# Shaping a minibinder against a DUF2190 family protein

The target is a DUF2190 family protein from Oscillospiraceae.

Target sequence: MNISFAGFKENVLTFECTDTVKKGDLVKMSASGKVTKAAANDSFIGVCVGENGGYAAVQLEGYVEATKSGTVNVGYVKLAAATSGVKAAESGIDRLVVYTDDSTVGFIL

Starting binder sequence: GEAELERFFNSIAAAFSRIVKSDDADEQRRFFRRNIPRVRRYARKAQREYERTGSEKVRRLALGFRLLAELMEYMLAQLEAQQ

Predicted starting complex, target first:
């Protein structure tokens, strides 16, 4: 590819997190300054890109890839957390989906 | 209206997804140069529609158009640096 999504509007902040949060998880706010893993059908604020010692680095903006659950089309799609990865659902928040394959969706947070 | 805005957004996002996978850099540059101004016009159109109606969906479309335009500009800058 002649072009890359890498670096586009990327913004990562550190939050306290529950012990359930792992790298790759979609996360939501659980309390002031604290995140937890988004459950199926939850909207999410970002993706945990690393965690250590009760703190998570959460990507809030930029391009991310996640496991696709069910059909997700390219376009401006309401994305919610699934049991694994993301799915199209009315409970989600509109995200710009720019890439799909059999198992993966790439979108802008 | 909202339906027109949504139809265009989906159409241009699909075209964008196809063009980013192209291995033809000239085709990509032409696509972005042509379509960035169109997407920016639609962002303004969506913003005006939101101001008129208060529709949350239209507000989200306006944000989506602006985000897409910014992404297209980011991509075009990469392509122009390669010339």
């Amino acid at each position: 590819m002649n072009i890359s999504f890498a670096g586009f509007k990327e913004n990562v902040l550190t939050f306290e997190c529950t012990d359930t949060v792992k790298k790759g998880d979609l996360v939501k706010m659980s309390a002031s300054g604290k995140v937890t893993k988004a459950a199926a059908n939850d909207s999410f604020i970002g993706v945990c890109v690393g965690e250590n010692g009760g703190y998570a680095a959460v990507q809030l903006e930029g391009y991310v890839e996640a496991t696709k659950s069910g059909t997700v089309n390219v376009g401006y799609v309401k994305l919610a957390a699934a049991t694994s990865g993301v799915k199209a659902a009315e409970s989600g928040i509109d995200r710009l989906v720019v890439y799909t394959d059999d198992s993966t969706v790439g979108f802008i947070l | 209206g909202e339906a027109e805005l949504e139809r265009f957004f989906n159409s241009i996002a699909a075209a964008f997804s196809r063009i980013v996978k192209s291995d033809d850099a000239d085709e990509q540059r032409r696509f972005f140069r042509r379509n960035i101004p169109r997407v920016r016009r639609y962002a303004r159109k969506a913003q005006r529609e939101y101001e008129r109606t208060g529709s949350e969906k239209v507000r989200r479309l306006a944000l989506g158009f602006r985000l897409l335009a910014e992404l297209m500009e980011y991509m075009l800058a990469q392509l122009e640096a390669q010339q």

All structures here, and all verdicts on whether a mutation helps binding, harms it or leaves it alone, are computed rather than measured.

## Helices 1 and 3 against the target's strands and N-terminal loop

Round 1 makes the binder mutations S17L and Y74N. S17 rests against target V74 and hydrogen-bonds to the V98 backbone, while Y74 lies against target G7 and F8 and bonds to the A6 backbone. The pair comes out behind in the prediction, so the starting design stays. No reliable bound arrangement emerges, leaving the cause open.

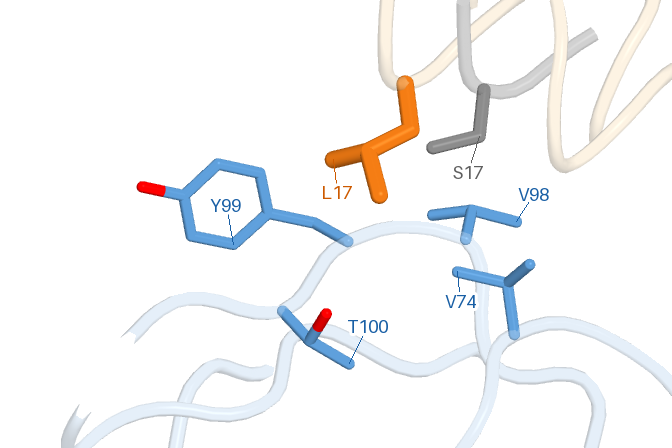
S17L beside target V74, V98, Y99 and T100, with the old side chain in gray, the new one in orange and target residues in blue. Throughout, dashed lines are the polar contacts of just the one model drawn; a bond that most other predictions lack is treated as absent in the text.

Round 2 combines E6K in helix 1 with L68I in helix 3. E6 has no lasting contact with the target, and L68 meets target L96. This variant comes out far ahead and becomes the best design so far. I68 only grazes L96, but binder L71 reaches target V98, and hydrogen bonds appear from K21 to the target's T100 backbone and from the G64 backbone to target Y76. The helices may settle differently, though this round cannot apportion the credit.

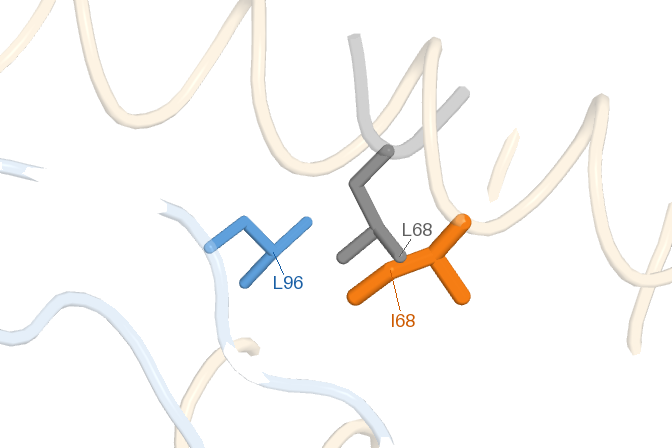
L68I beside target L96.

Round 3 tries M75L in helix 3, where methionine lies against target I3 and F5. The prediction puts leucine ahead, and it is kept. It touches the same partners, so the contacts offer little explanation; a less flexible side chain may fill this hydrophobic spot at a lower entropic cost.

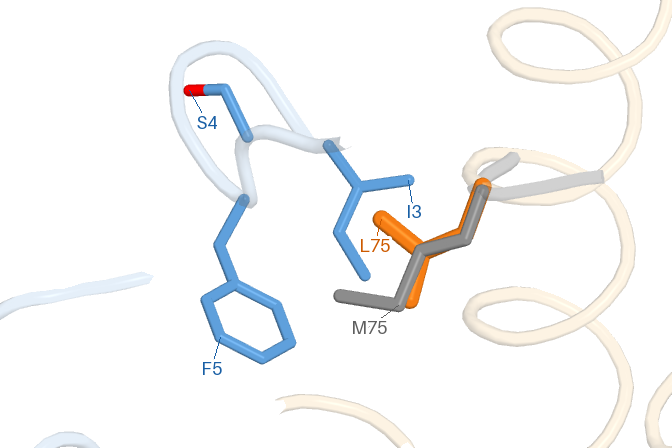
M75L with target I3, S4 and F5.

Round 4 introduces G64N in helix 3, where the glycine backbone hydrogen-bonds to target Y76. It falls far behind and is dropped. N64 leans on Y76, but binder R60 loses its close fit against target D94 and changes how it bonds to Y76. With these neighbours, an added side chain may crowd the site.

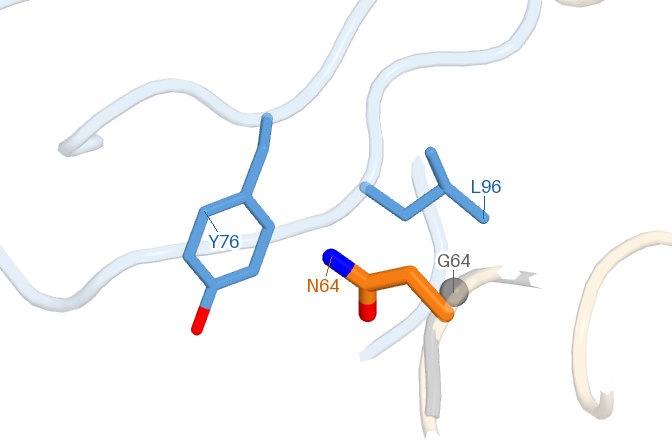
G64N with target Y76 and L96.

## The flanks at target N2 and D94, and the surface between

Round 5 brings together A25M, R60K and I68V. A25, in helix 2, skims target N2; R60 contacts target Y76 and forms a salt bridge with D94; I68 sits against target L96. The result is far behind the best design so far. M25 lies closer against N2 and K60 keeps the salt bridge, but V68 hardly reaches L96, and the hydrogen bonds from position 60 to Y76 and from binder Q28 to N2 disappear. Any of these losses could contribute.

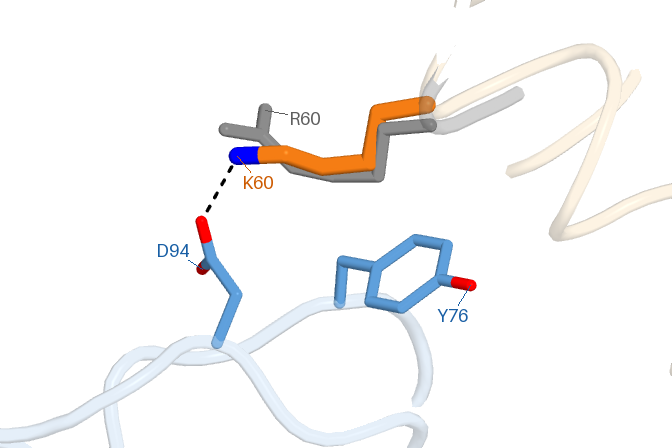
R60K with target Y76 and D94.

Round 6 tests A14F, Q28T and Q78T, one in each helix. A14 brushes target V74, Q28 hydrogen-bonds to target N2, and Q78 bonds to the target's S4 backbone. In the prediction, the trio lands far behind. F14 adds no real contact, neither threonine keeps its predecessor's bond, and binder Q82 lets go of the N2 backbone. Threonine is probably too short to span the gaps that glutamine bridges.

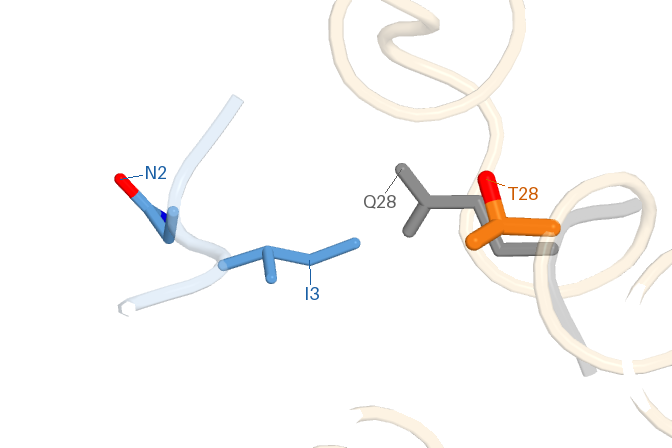
Q28T near target N2 and I3.

Round 7 pairs F16M with L79W. F16, in helix 1, contacts target F5 and V98, while L79, in helix 3, covers target I3. The variant comes out behind. M16 keeps both partners, but W79 only skims target M1 and I3, and binder V20 and Q28 lose their holds on I3 and N2, respectively. Tryptophan may be too bulky here, although losing the ring at position 16 could also matter.

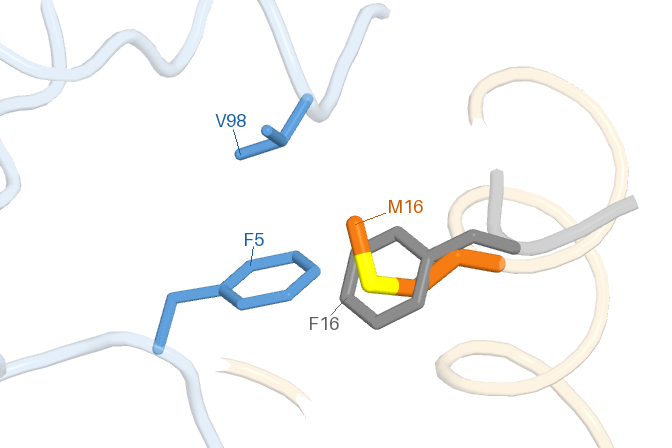
F16M with target F5 and V98.

## Around target Y76, L96 and the N-terminal loop

Round 8 makes I68L alone, restoring the starting residue opposite target L96. Leucine comes out behind, so isoleucine stays. The L96 contact survives, but the backbones of binder R60 and G64 no longer bond to target Y76. In this setting, isoleucine's branching may position helix 3 better.

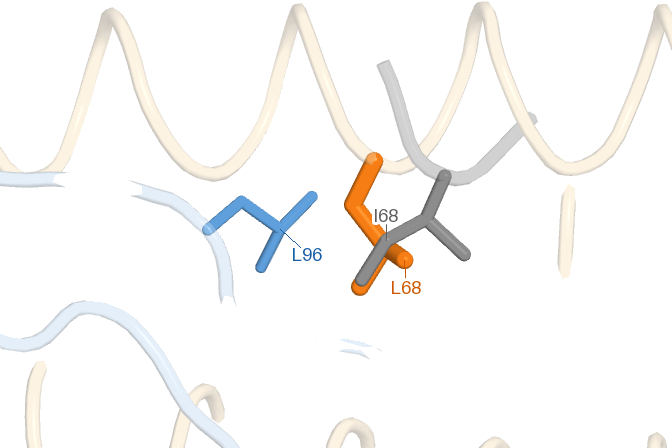
I68L beside target L96.

Round 9 combines F9Y and E70L. F9, in helix 1, sits against target Y76 and L96; E70, in helix 3, touches target F8 and forms a salt bridge with K9. The prediction places this pair far behind. Y9 reaches target G75 and bonds to the Y76 backbone, but binder R60 and G64 lose their bonds to Y76, and L70 cannot pair with K9. The extra hydroxyl may disturb the Y76 site, though its effect is not isolated.

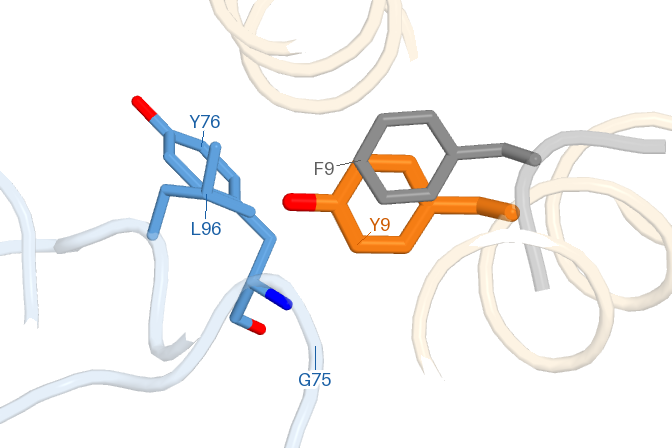
F9Y with target G75, Y76 and L96.

Round 10 tries V20W and E70I. V20, in helix 1, nestles against target I3 and F5, and E70 again starts out against target F8 and K9. Together they come out behind. W20 spreads over target M1, F5, Y63 and V98 but leaves I3. The salt bridge goes, as do the hydrogen bonds made by binder K21 and Q28. The broader hydrophobic contact apparently fails to repay these losses.

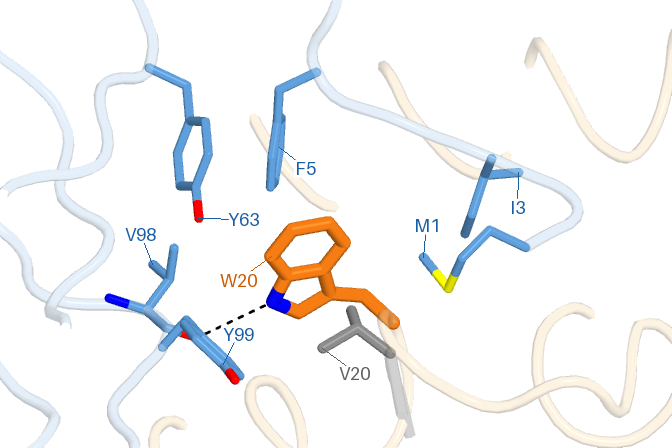
V20W among target M1, I3, F5, Y63, V98 and Y99.

Round 11 joins V20M to R60F. The valine touches target I3 and F5, and the arginine engages target Y76 and D94. This design ends up far behind, leaving the round 3 design in place. M20 keeps its partners and adds target Y99, whereas F60 retains only a nonpolar contact with Y76. Removing the positive charge opposite D94 is a plausible cost, and binder Q28 also loses its bond to target N2.

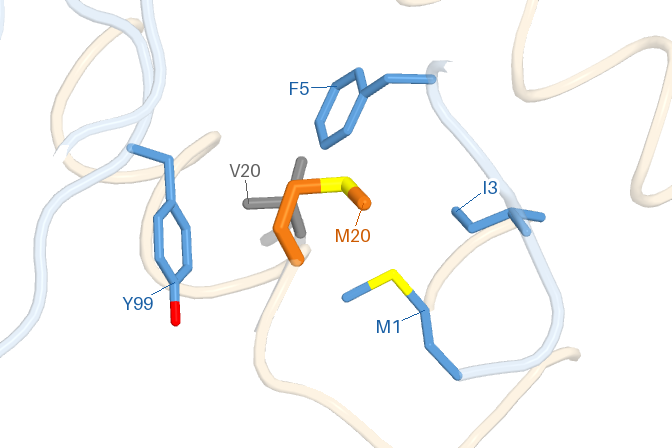
V20M with target M1, I3, F5 and Y99.

Round 12 makes F9L, G64N and I68L together. F9 contacts target Y76 and L96, the G64 backbone bonds to Y76, and I68 meets L96. The combination comes out far ahead in the prediction, and all three mutations are carried forward. L9 and L68 keep their predecessors' partners, N64 lies against Y76, and binder R60 withdraws from that ring. Binder N10 and D23 gain hydrogen bonds to the target backbone at Y76 and N2, respectively.

G64N and I68L each lose on their own, so their value depends on their surroundings. One reading is that the smaller leucine at position 9 makes room for N64 and lets the cluster settle anew around Y76. F9L is not tested alone, so the gain belongs to the set.

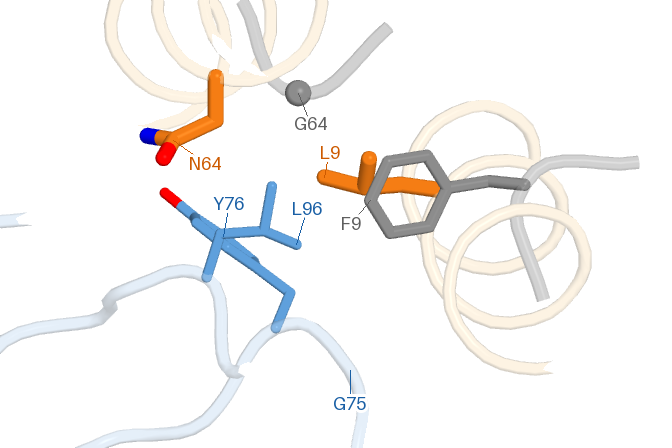
F9L and G64N with target G75, Y76 and L96.

Round 13 tests L9E, N10M and L67R. L9 touches target Y76 and L96, N10 bonds to the Y76 backbone, and L67, in helix 3, rests on target K9 and I108. The variant falls far behind the best design so far. E9 leaves L96 and brings a negative charge near target D94, M10 makes no lasting contact, and R67 trades its partners for a bond to the target's L109 backbone. Charge repulsion and lost hydrophobic contact probably both contribute.

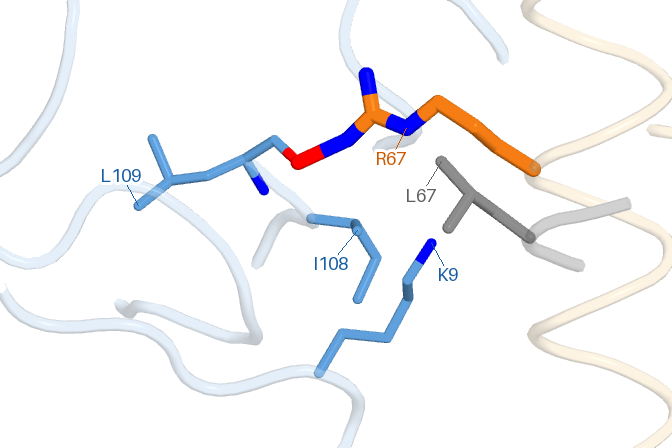
L67R with target K9, I108 and L109.

## The target's F5 to K9 stretch and the binder's surrounding surface

Round 14 makes E70Q, removing the charge from the residue that touches target F8 and pairs with K9. The prediction is about level, and E70 stays. Q70 still meets F8 without the salt bridge, which suggests that the bridge adds little and may not explain rounds 9 and 10.

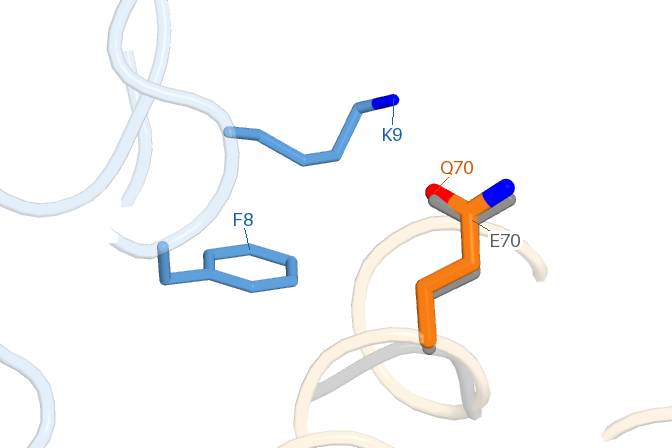
E70Q with target F8 and K9.

Round 15 tries K45R in helix 2, where lysine has no regular partner on the target. The two designs come out about even, and K45 is retained. Arginine finds no partner either, as might be expected of a conservative swap away from the interface.

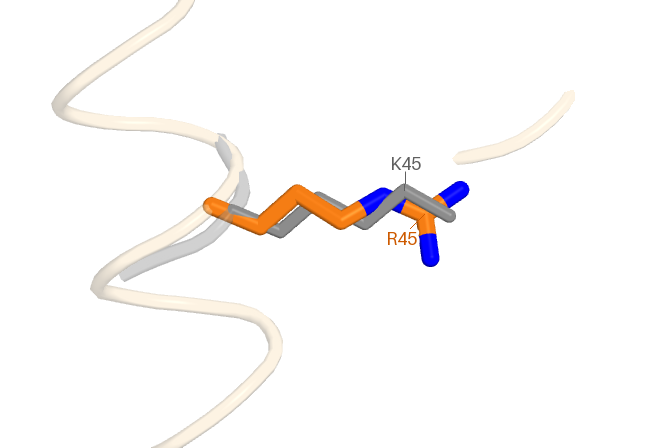
K45R, with no target residue near enough to be drawn.

Round 16 combines N10R, L67A and L75V. N10 bonds to the target's Y76 backbone, L67 contacts target K9 and I108, and L75 covers target I3 and F5. Predicted binding is essentially unchanged, and none is kept. R10 preserves the bond and also lies along Y76, V75 holds both partners, and A67 only brushes the target. Either these positions are tolerant or gains offset losses.

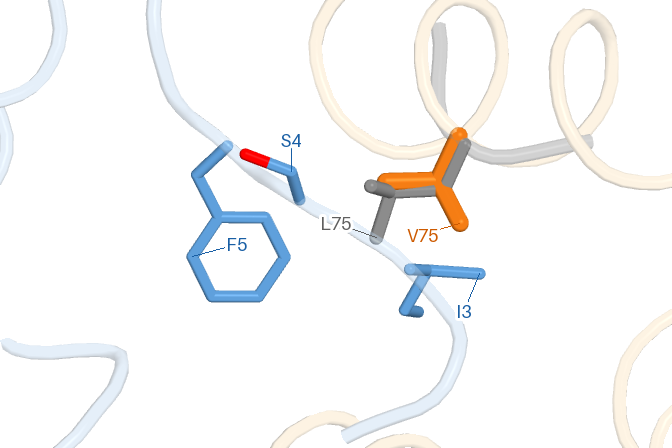
L75V with target I3, S4 and F5.

Round 17 pairs A14L with Y74F. A14 grazes target V74, while binder Y74 contacts target F5 and F8 and bonds to the A6 backbone. The pair roughly ties with the best design so far and is set aside. L14 still scarcely reaches the target. F74 lacks the hydrogen bond but lies along target F5 through F8, which may compensate.

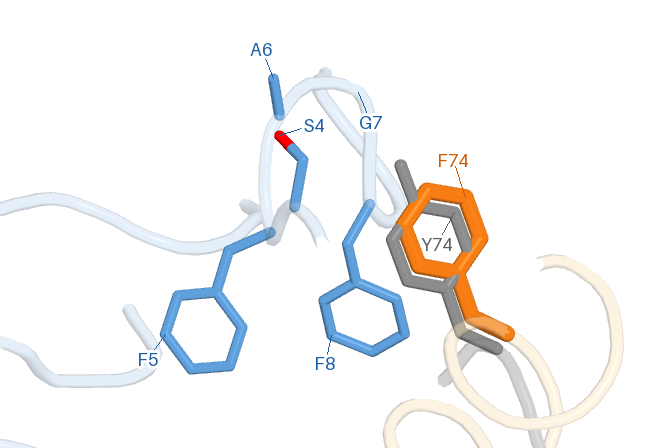
Y74F along target S4, F5, A6, G7 and F8.

Round 18 makes A14V, I19V and L63R. Apart from A14's glancing touch on target V74, these positions have no persistent contact. The variant comes out neither ahead nor behind and is not adopted. Both valines remain peripheral, and R63 gains a bond to the target's L109 backbone. Such a bond at the chain's end may be too exposed to water to add much.

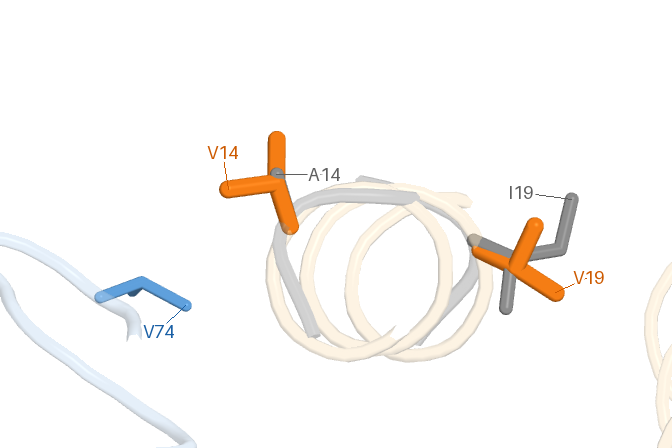
A14V and I19V with target V74.

Round 19 tests Y74F alone, removing the hydroxyl from the ring that meets target F5 and F8 and bonds to the A6 backbone. It comes out about level in the prediction, so tyrosine stays. F74 contacts target F5, G7 and F8, suggesting that the ring can serve without the hydrogen bond.

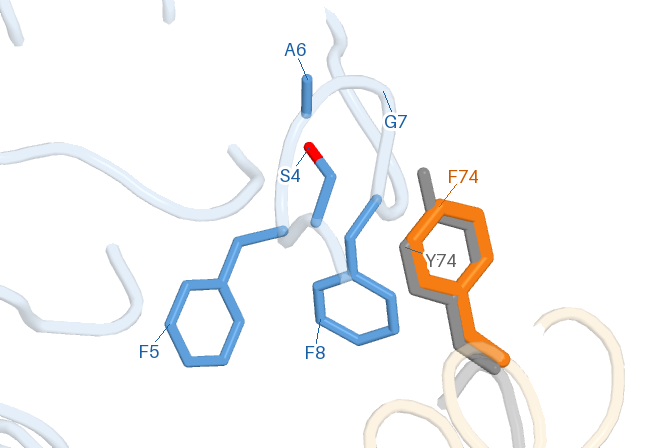
Y74F beside target residues S4 through F8.

## The whole interface

The best design overall comes from round 12 and is far ahead of the start in the prediction. It carries E6K, F9L, G64N and M75L, with position 68 back at leucine.

Final binder sequence: GEAELKRFLNSIAAAFSRIVKSDDADEQRRFFRRNIPRVRRYARKAQREYERTGSEKVRRLALNFRLLAELMEYLLAQLEAQQ

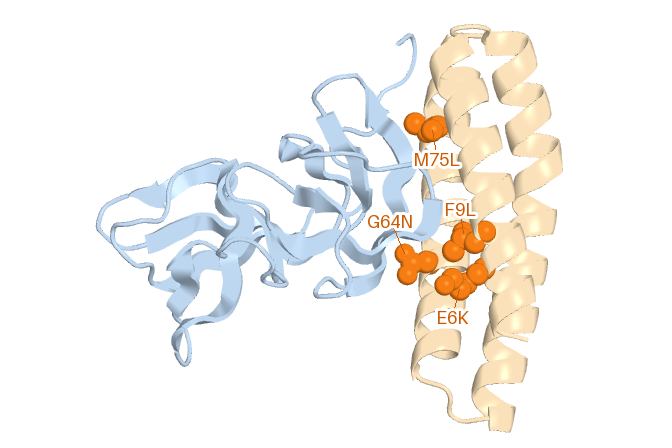
The final complex, with the target in pale blue, the binder in pale orange and side chains that differ from the start as orange spheres.

The predictions favor a hydrophobic face over target I3, F5, F8 and V98, supplied by binder F16, V20, F32, L71, Y74, L75 and L79. Leucine is preferred to methionine at 75, and either tyrosine or phenylalanine serves at 74. Around target Y76 and L96, they favor binder L9, N64 and L68 as a set, so these positions are best chosen together.

The favored design borders this face with polar side chains: N10, K21, D23, R60, Q78 and Q82 bond to the target's backbone, and Q28 bonds to target N2. The charge at binder position 70 appears dispensable, and the changes tried at 14, 19, 45 and 63 bring no predicted gain.

The warnings come mostly from combined mutations and are less certain. On the binder, the predictions argue against tryptophan at 20 or 79, shorter replacements for the glutamines at 28 and 78, giving up arginine at 60, and tyrosine or a negative charge at 9.